The starting design was an 86-residue minibinder directed at a helix-turn-helix protein from Rivularia sp. PCC 7116.

Target sequence: MRNLDMKFKLREIREARGYTRQKLAEECKVSISTIQDYENDTRKQFARELLIRFCELLDCTPNDLFEITDNAKAA

Starting binder sequence: SNLSKKEKKERKKETEKLEKKQMKLIKKLLKMQKKGASKAELMKVIKQQDAIGAQIGEIMGEPDEARYPKYVLAPLLNIIWALKQQ

Modelled complex:
Amino acid sequence: MRNLDMKFKLREIREARGYTRQKLAEECKVSISTIQDYENDTRKQFARELLIRFCELLDCTPNDLFEITDNAKAA
Amino acid sequence: SNLSKKEKKERKKETEKLEKKQMKLIKKLLKMQKKGASKAELMKVIKQQDAIGAQIGEIMGEPDEARYPKYVLAPLLNIIWALKQQ
Repeated sequence: MRNLDMKFKLREIREARGYTRQKLAEECKVSISTIQDYENDTRKQFARELLIRFCELLDCTPNDLFEITDNAKAA
Repeated sequence: SNLSKKEKKERKKETEKLEKKQMKLIKKLLKMQKKGASKAELMKVIKQQDAIGAQIGEIMGEPDEARYPKYVLAPLLNIIWALKQQ
């Protein structure tokens, strides 16, 4: 079976749109630490409504927020 | 926060069971979408998906919003986003 993985592209999109972590956190009414958790993929479960707010604020689609990667070359 | 090793194992077992149910529902949603199900039909199943997400949130001590693993959330968000464009 393929070694597929999925990660968030939130950092790349946020930076491309000129948002600081602080600004995004304030507009989403969450902590900067929460933004970092989503950017660094350090949680097992995630909130659907928060990701929708990211898409609305950053003018992107949910498909833009996720990247499928092949873990065969990871490390 | 102050969970023992046994309590963390029990929490993991319960959330894994619920995550399997979420996988079944997202597969159902994708099939329904492919067959052209109406917004109302899709939203009925999405509400079921969200109810399970709320249970996961409660088990994790995060009851304010429903919770989903990435492999469920990615296709779910795409379905919901498409419905918002209608």

The binder's third helix laid L73, A74, L77 and W81 on a largely hydrophobic target surface that included M6, F46, L51, I52, P62 and F66. The preceding loop ran alongside target Q45 to R48, a stretch also reached by the first two helices. All structures and shifts in binding described here were computed, and none was checked by experiment.

## Round 1: K70Q

Binder K70, in helix 3, formed a salt bridge with target D41, hydrogen-bonded to the M6 backbone and lay against M6, F8 and F46. Glutamine was predicted to destabilize the complex, so the starting design remained the reference. The variant could not be placed reliably, but loss of the charge pair was a plausible cause.

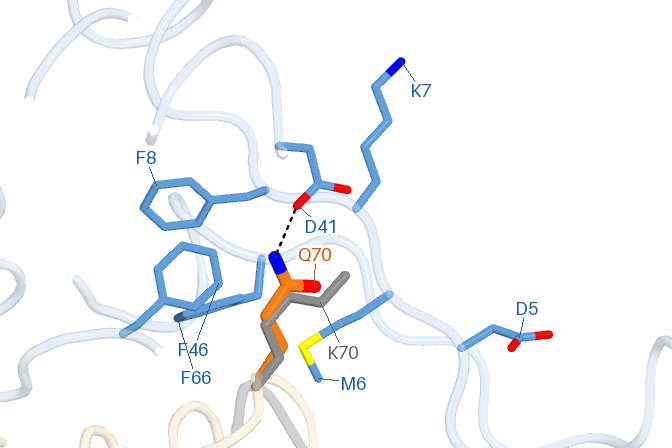
K70Q near target M6, F8, D41 and F46, with the old side chain in gray, the new one in orange and target residues in blue. Each close-up shows one of several predicted models, with close polar atoms joined by dashes; some don't hold up in repeat predictions, and the text doesn't count them.

## Round 2: R67F

In the binder's loop, R67 rested on target Q45, F46 and A47, close to the like-charged R43. Phenylalanine was predicted to stabilize the complex, and this variant became the reference. F67 kept the packing, probably while relieving charge repulsion. Binder M60 also reached target Q45, although binder E62 lost its salt bridge to R43.

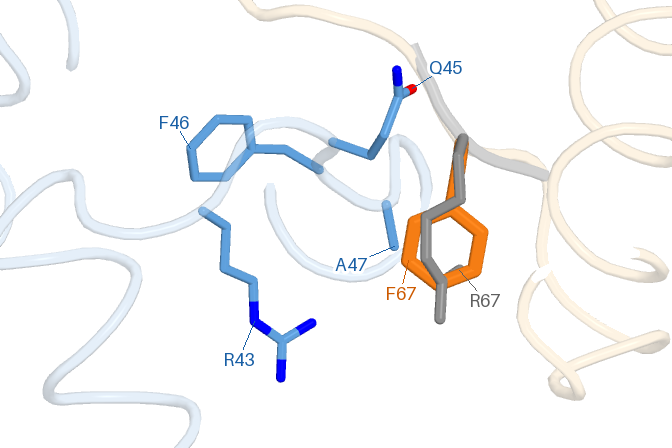
R67F beside target R43, Q45, F46 and A47.

## Round 3: A66I

Binder loop residue A66 shared a backbone hydrogen bond with target R48. The prediction for isoleucine was a less stable complex, and it was dropped. I66 only grazed target F46, A47 and R48, and several other contacts lapsed, though binder K70 gained a salt bridge to target D5. The branched side chain may have hindered close backbone pairing.

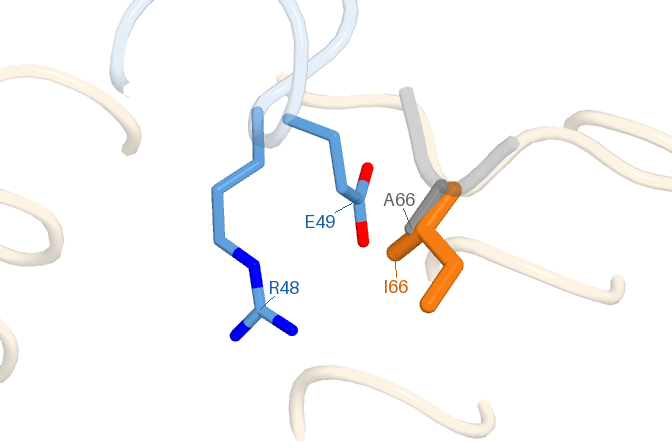
A66I with target R48 and E49.

## Round 4: K84R

In the reference, K84 of binder helix 3 made only light contact with target E56. Arginine left predicted stability essentially unchanged and was not kept. It formed a salt bridge with E56, but exchanging one positive side chain for another apparently added little.

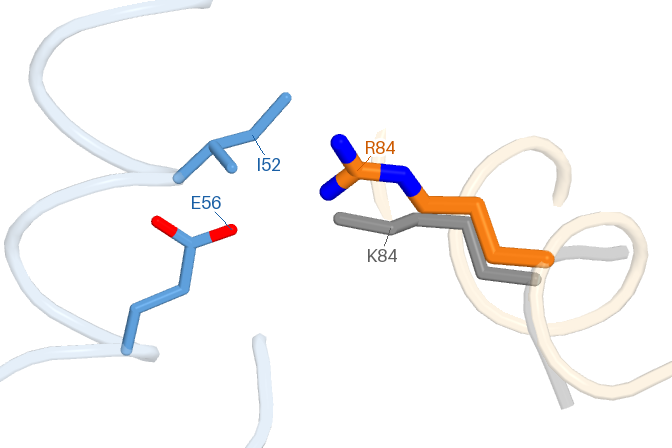
K84R near target I52 and E56.

## Round 5: L76A

Binder L76, in helix 3, leaned against target R48. Trimming it to alanine was predicted to be neutral, and the reference stood. A76 had no lasting target contact, while binder W81 gained packing against target E56. The leucine thus seemed dispensable.

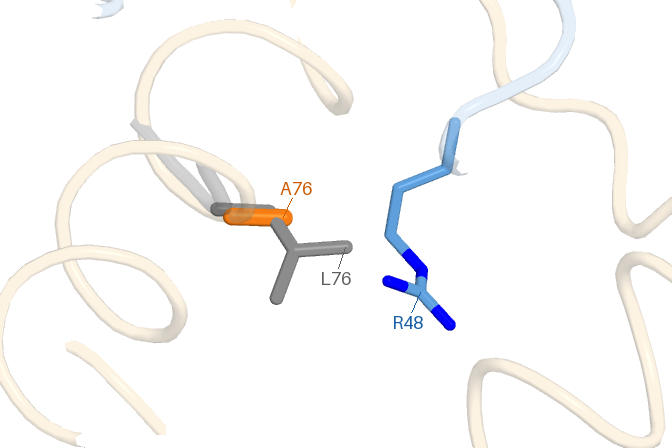
L76A next to target R48.

## Round 6: L73E

L73 of binder helix 3 sat against target F46, L51 and R48. Glutamate was predicted to destabilize the complex severely and was discarded. No dependable binding arrangement emerged. Burying a negative charge among hydrophobic groups probably cost more than the nearby arginine could repay.

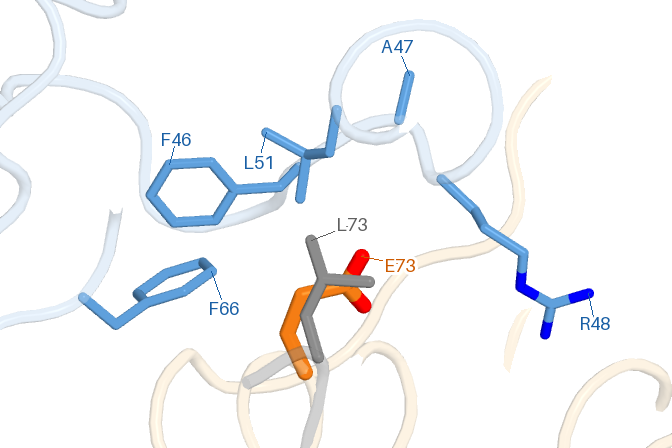
L73E among target F46, R48, L51 and F66.

## Round 7: P69Y

Binder P69, at the end of the loop, brushed target K44 and Q45. With tyrosine, the modelled complex was destabilized, so proline stayed. Y69 packed against target M6 and F46, but the binder shifted, and its E19, I56 and M60 all lost hold of target Q45. The new packing apparently did not compensate.

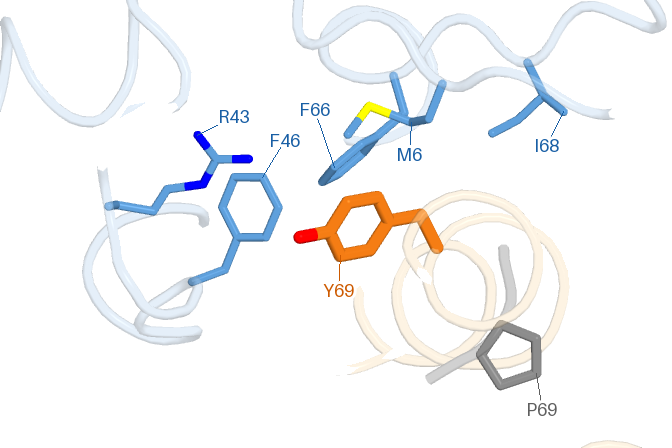
P69Y near target M6, F46 and F66, with the old binder overlaid on the new pose.

## Round 8: P69H

Histidine was next tried in place of the same proline, on the fringe of target K44 and Q45. This replacement was also predicted to destabilize the complex and was set aside. H69 met target M6, F46 and F66, and the binder again moved and gave up the same Q45 contacts, suggesting a shared cause.

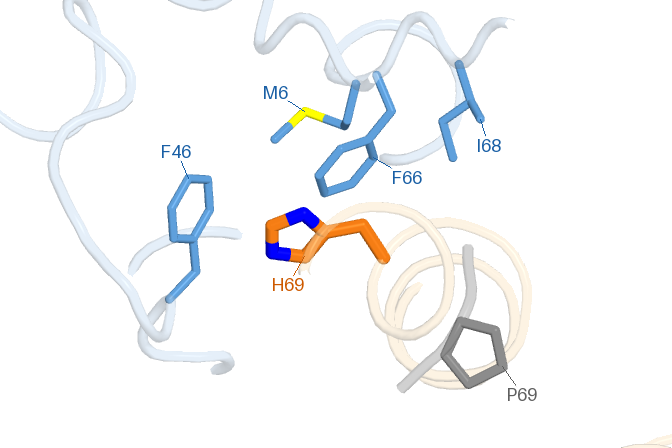
P69H with target M6, F46 and F66, the old binder superimposed on the new pose.

## Round 9: L73A

Binder L73, which contacted target F46, R48 and L51, was shortened to alanine. Predicted stability hardly moved, and the reference kept leucine. A73 only skimmed target F46, L51 and F66. This tolerance suggested that glutamate had been penalized for its charge more than for lost leucine packing.

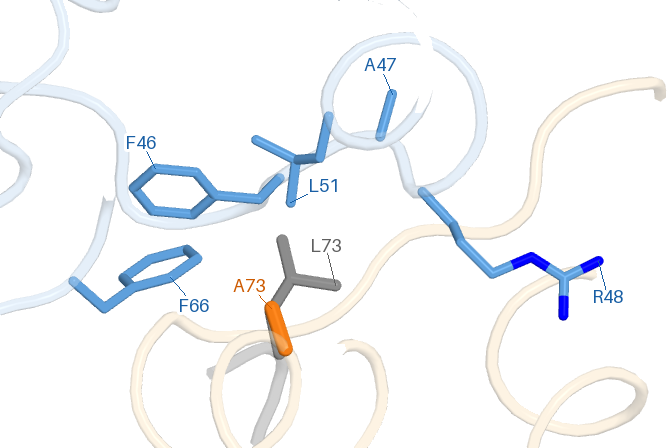
L73A facing target F46, R48, L51 and F66.

## Round 10: P69L

Leucine replaced binder P69, which lightly touched target K44 and Q45. Destabilization was again predicted, and the reference was retained. L69 settled on target M6 and F46, with another shift and the same losses at Q45. Aromatic, polar and aliphatic replacements had behaved alike, so proline's compact, rigid ring probably helped keep the binder seated.

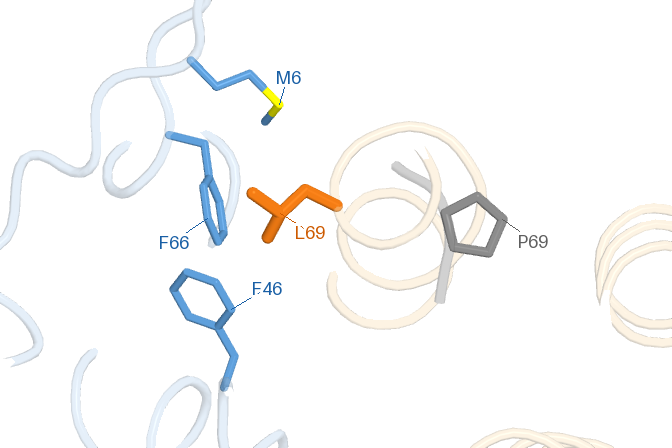
P69L beside target M6, F46 and F66, with the old binder laid over the new pose.

## Round 11: N78D

N78, in binder helix 3, made glancing contact with target P62 and N63. Aspartate was predicted neither to stabilize nor to destabilize the complex and was not adopted. Its contacts were equally faint, consistent with an exposed position that could accommodate a charge.

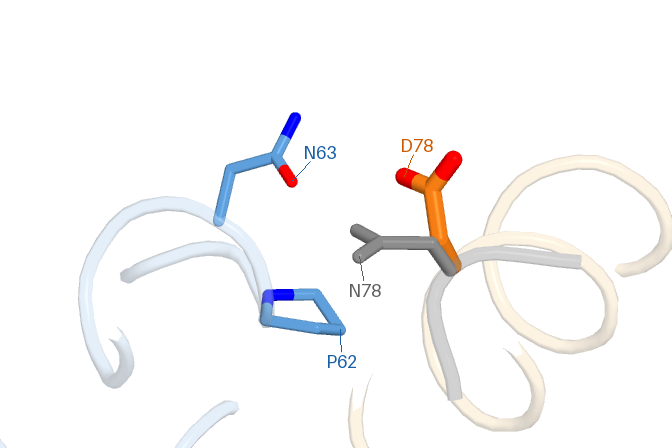
N78D near target P62 and N63.

## Round 12: D50W

From helix 2, binder D50 formed a salt bridge with target R48. A large destabilization was predicted for tryptophan, which was rejected. The variant's position on the target was uncertain. Removing the arginine's charge partner and adding a bulky ring could both have contributed.

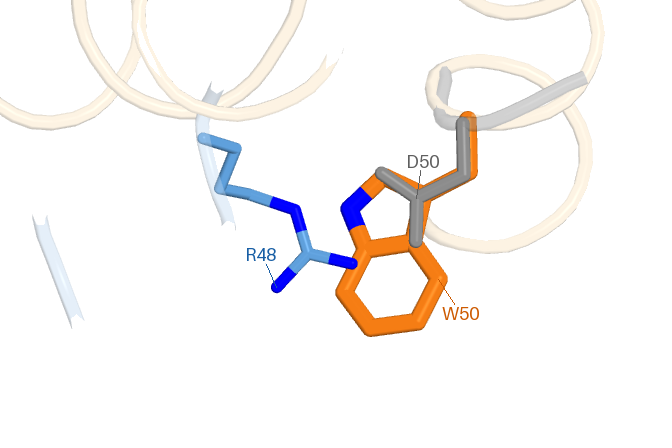
D50W and target R48, with the variant overlaid on the earlier design's pose.

## Round 13: Y68I

Binder loop residue Y68 paired its backbone with that of target F46 and packed against R48. Isoleucine was predicted to destabilize the complex strongly, so tyrosine remained. No trustworthy pose was available to inspect, but the branched residue may have disturbed the backbone pairing while removing an aromatic face suited to arginine.

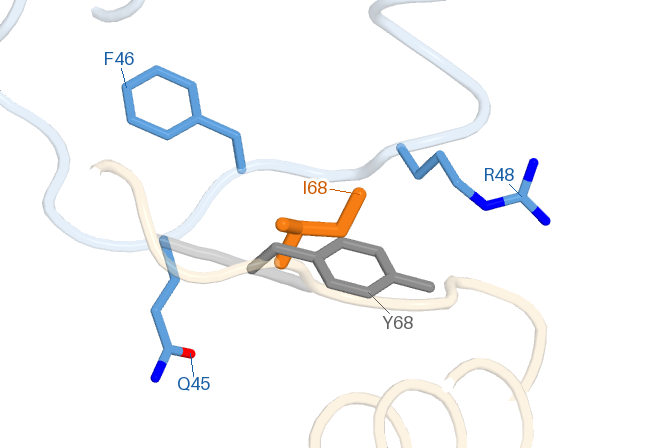
Y68I alongside target Q45, F46 and R48.

## Round 14: A82P

Binder A82, late in helix 3, had no persistent contact with the target. Proline was predicted to stabilize the complex and joined R67F in the reference. P82 made no steady contact either, and packing was lost between binder K70 and target F8 and between binder L77 and target R48. The contacts did not explain the gain.

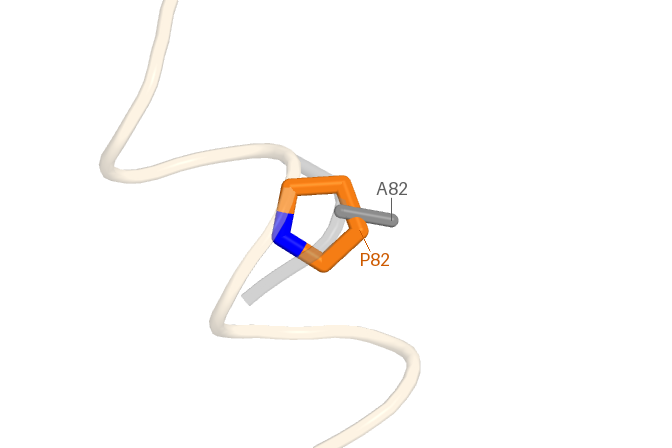
A82P, with no target residue close enough to be drawn.

## Round 15: I26L

I26, in binder helix 1, lay away from the target. The computed complex was stabilized by leucine, which was carried into the reference. No interface contact changed. Leucine's greater preference for helices, or better packing within the binder, was a possible reason.

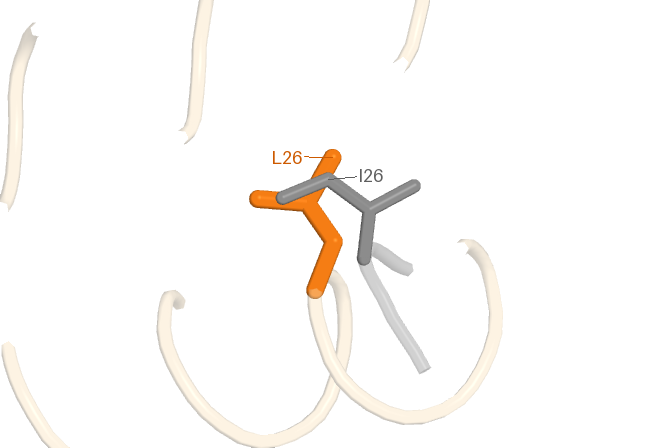
I26L, with no target residue near enough to show.

## Round 16: K70M

In the updated reference, binder K70 still bonded to target D41 and the M6 backbone while touching M6, F46 and F66. Methionine was predicted to destabilize the complex and was not retained. M70 packed against target M6, F8, F46 and F66 but made neither polar bond. Together with K70Q, this pointed to the value of lysine's charged tip.

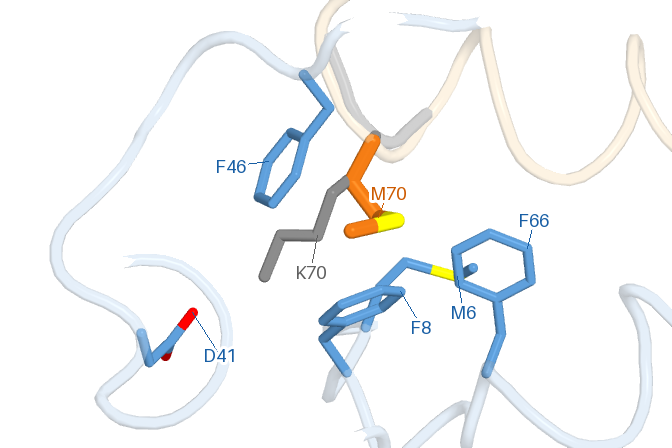
K70M among target M6, F8, D41, F46 and F66.

## Round 17: T15V

Binder T15, in helix 1, only just reached target Q45. Valine made no appreciable difference to predicted stability, and the reference was unchanged. V15 touched Q45 just as lightly, suggesting that the threonine hydroxyl contributed little.

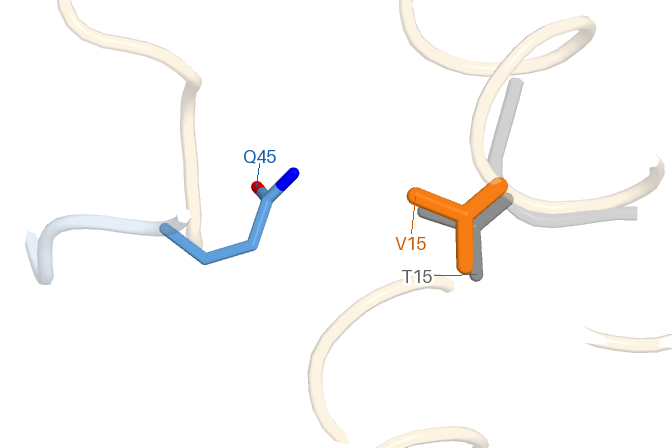
T15V near target Q45.

## The final design and what the target favors

The best design combined R67F, A82P and I26L. It was predicted to form a far more stable complex than the starting design, with a confidently modelled interface.

Final binder sequence: SNLSKKEKKERKKETEKLEKKQMKLLKKLLKMQKKGASKAELMKVIKQQDAIGAQIGEIMGEPDEAFYPKYVLAPLLNIIWPLKQQ

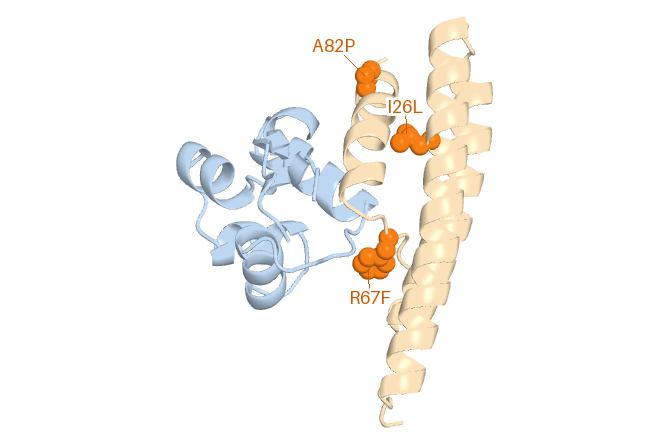
The whole final complex, with the target in pale blue, the binder in pale orange and side chains that differ from the start as orange spheres.

The predictions favored a hydrophobic helix face flanked by complementary charges. Binder L73, A74, L77 and W81 covered the target's nonpolar patch, where position 73 tolerated alanine but not glutamate. Acidic binder D50 was preferred opposite target R48, and basic binder K70 opposite target D41.

In the binder's loop, the models favored a small A66 and an aromatic Y68 for backbone pairing with the target, an uncharged aromatic F67 near target R43, and proline at 69. Larger residues at binder positions 66 and 69 were best avoided, as they cost contacts with target Q45. Binder positions 15, 76, 78 and 84 tolerated the single replacement tried at each, while L26 and P82 improved predicted stability without steady contact with the target.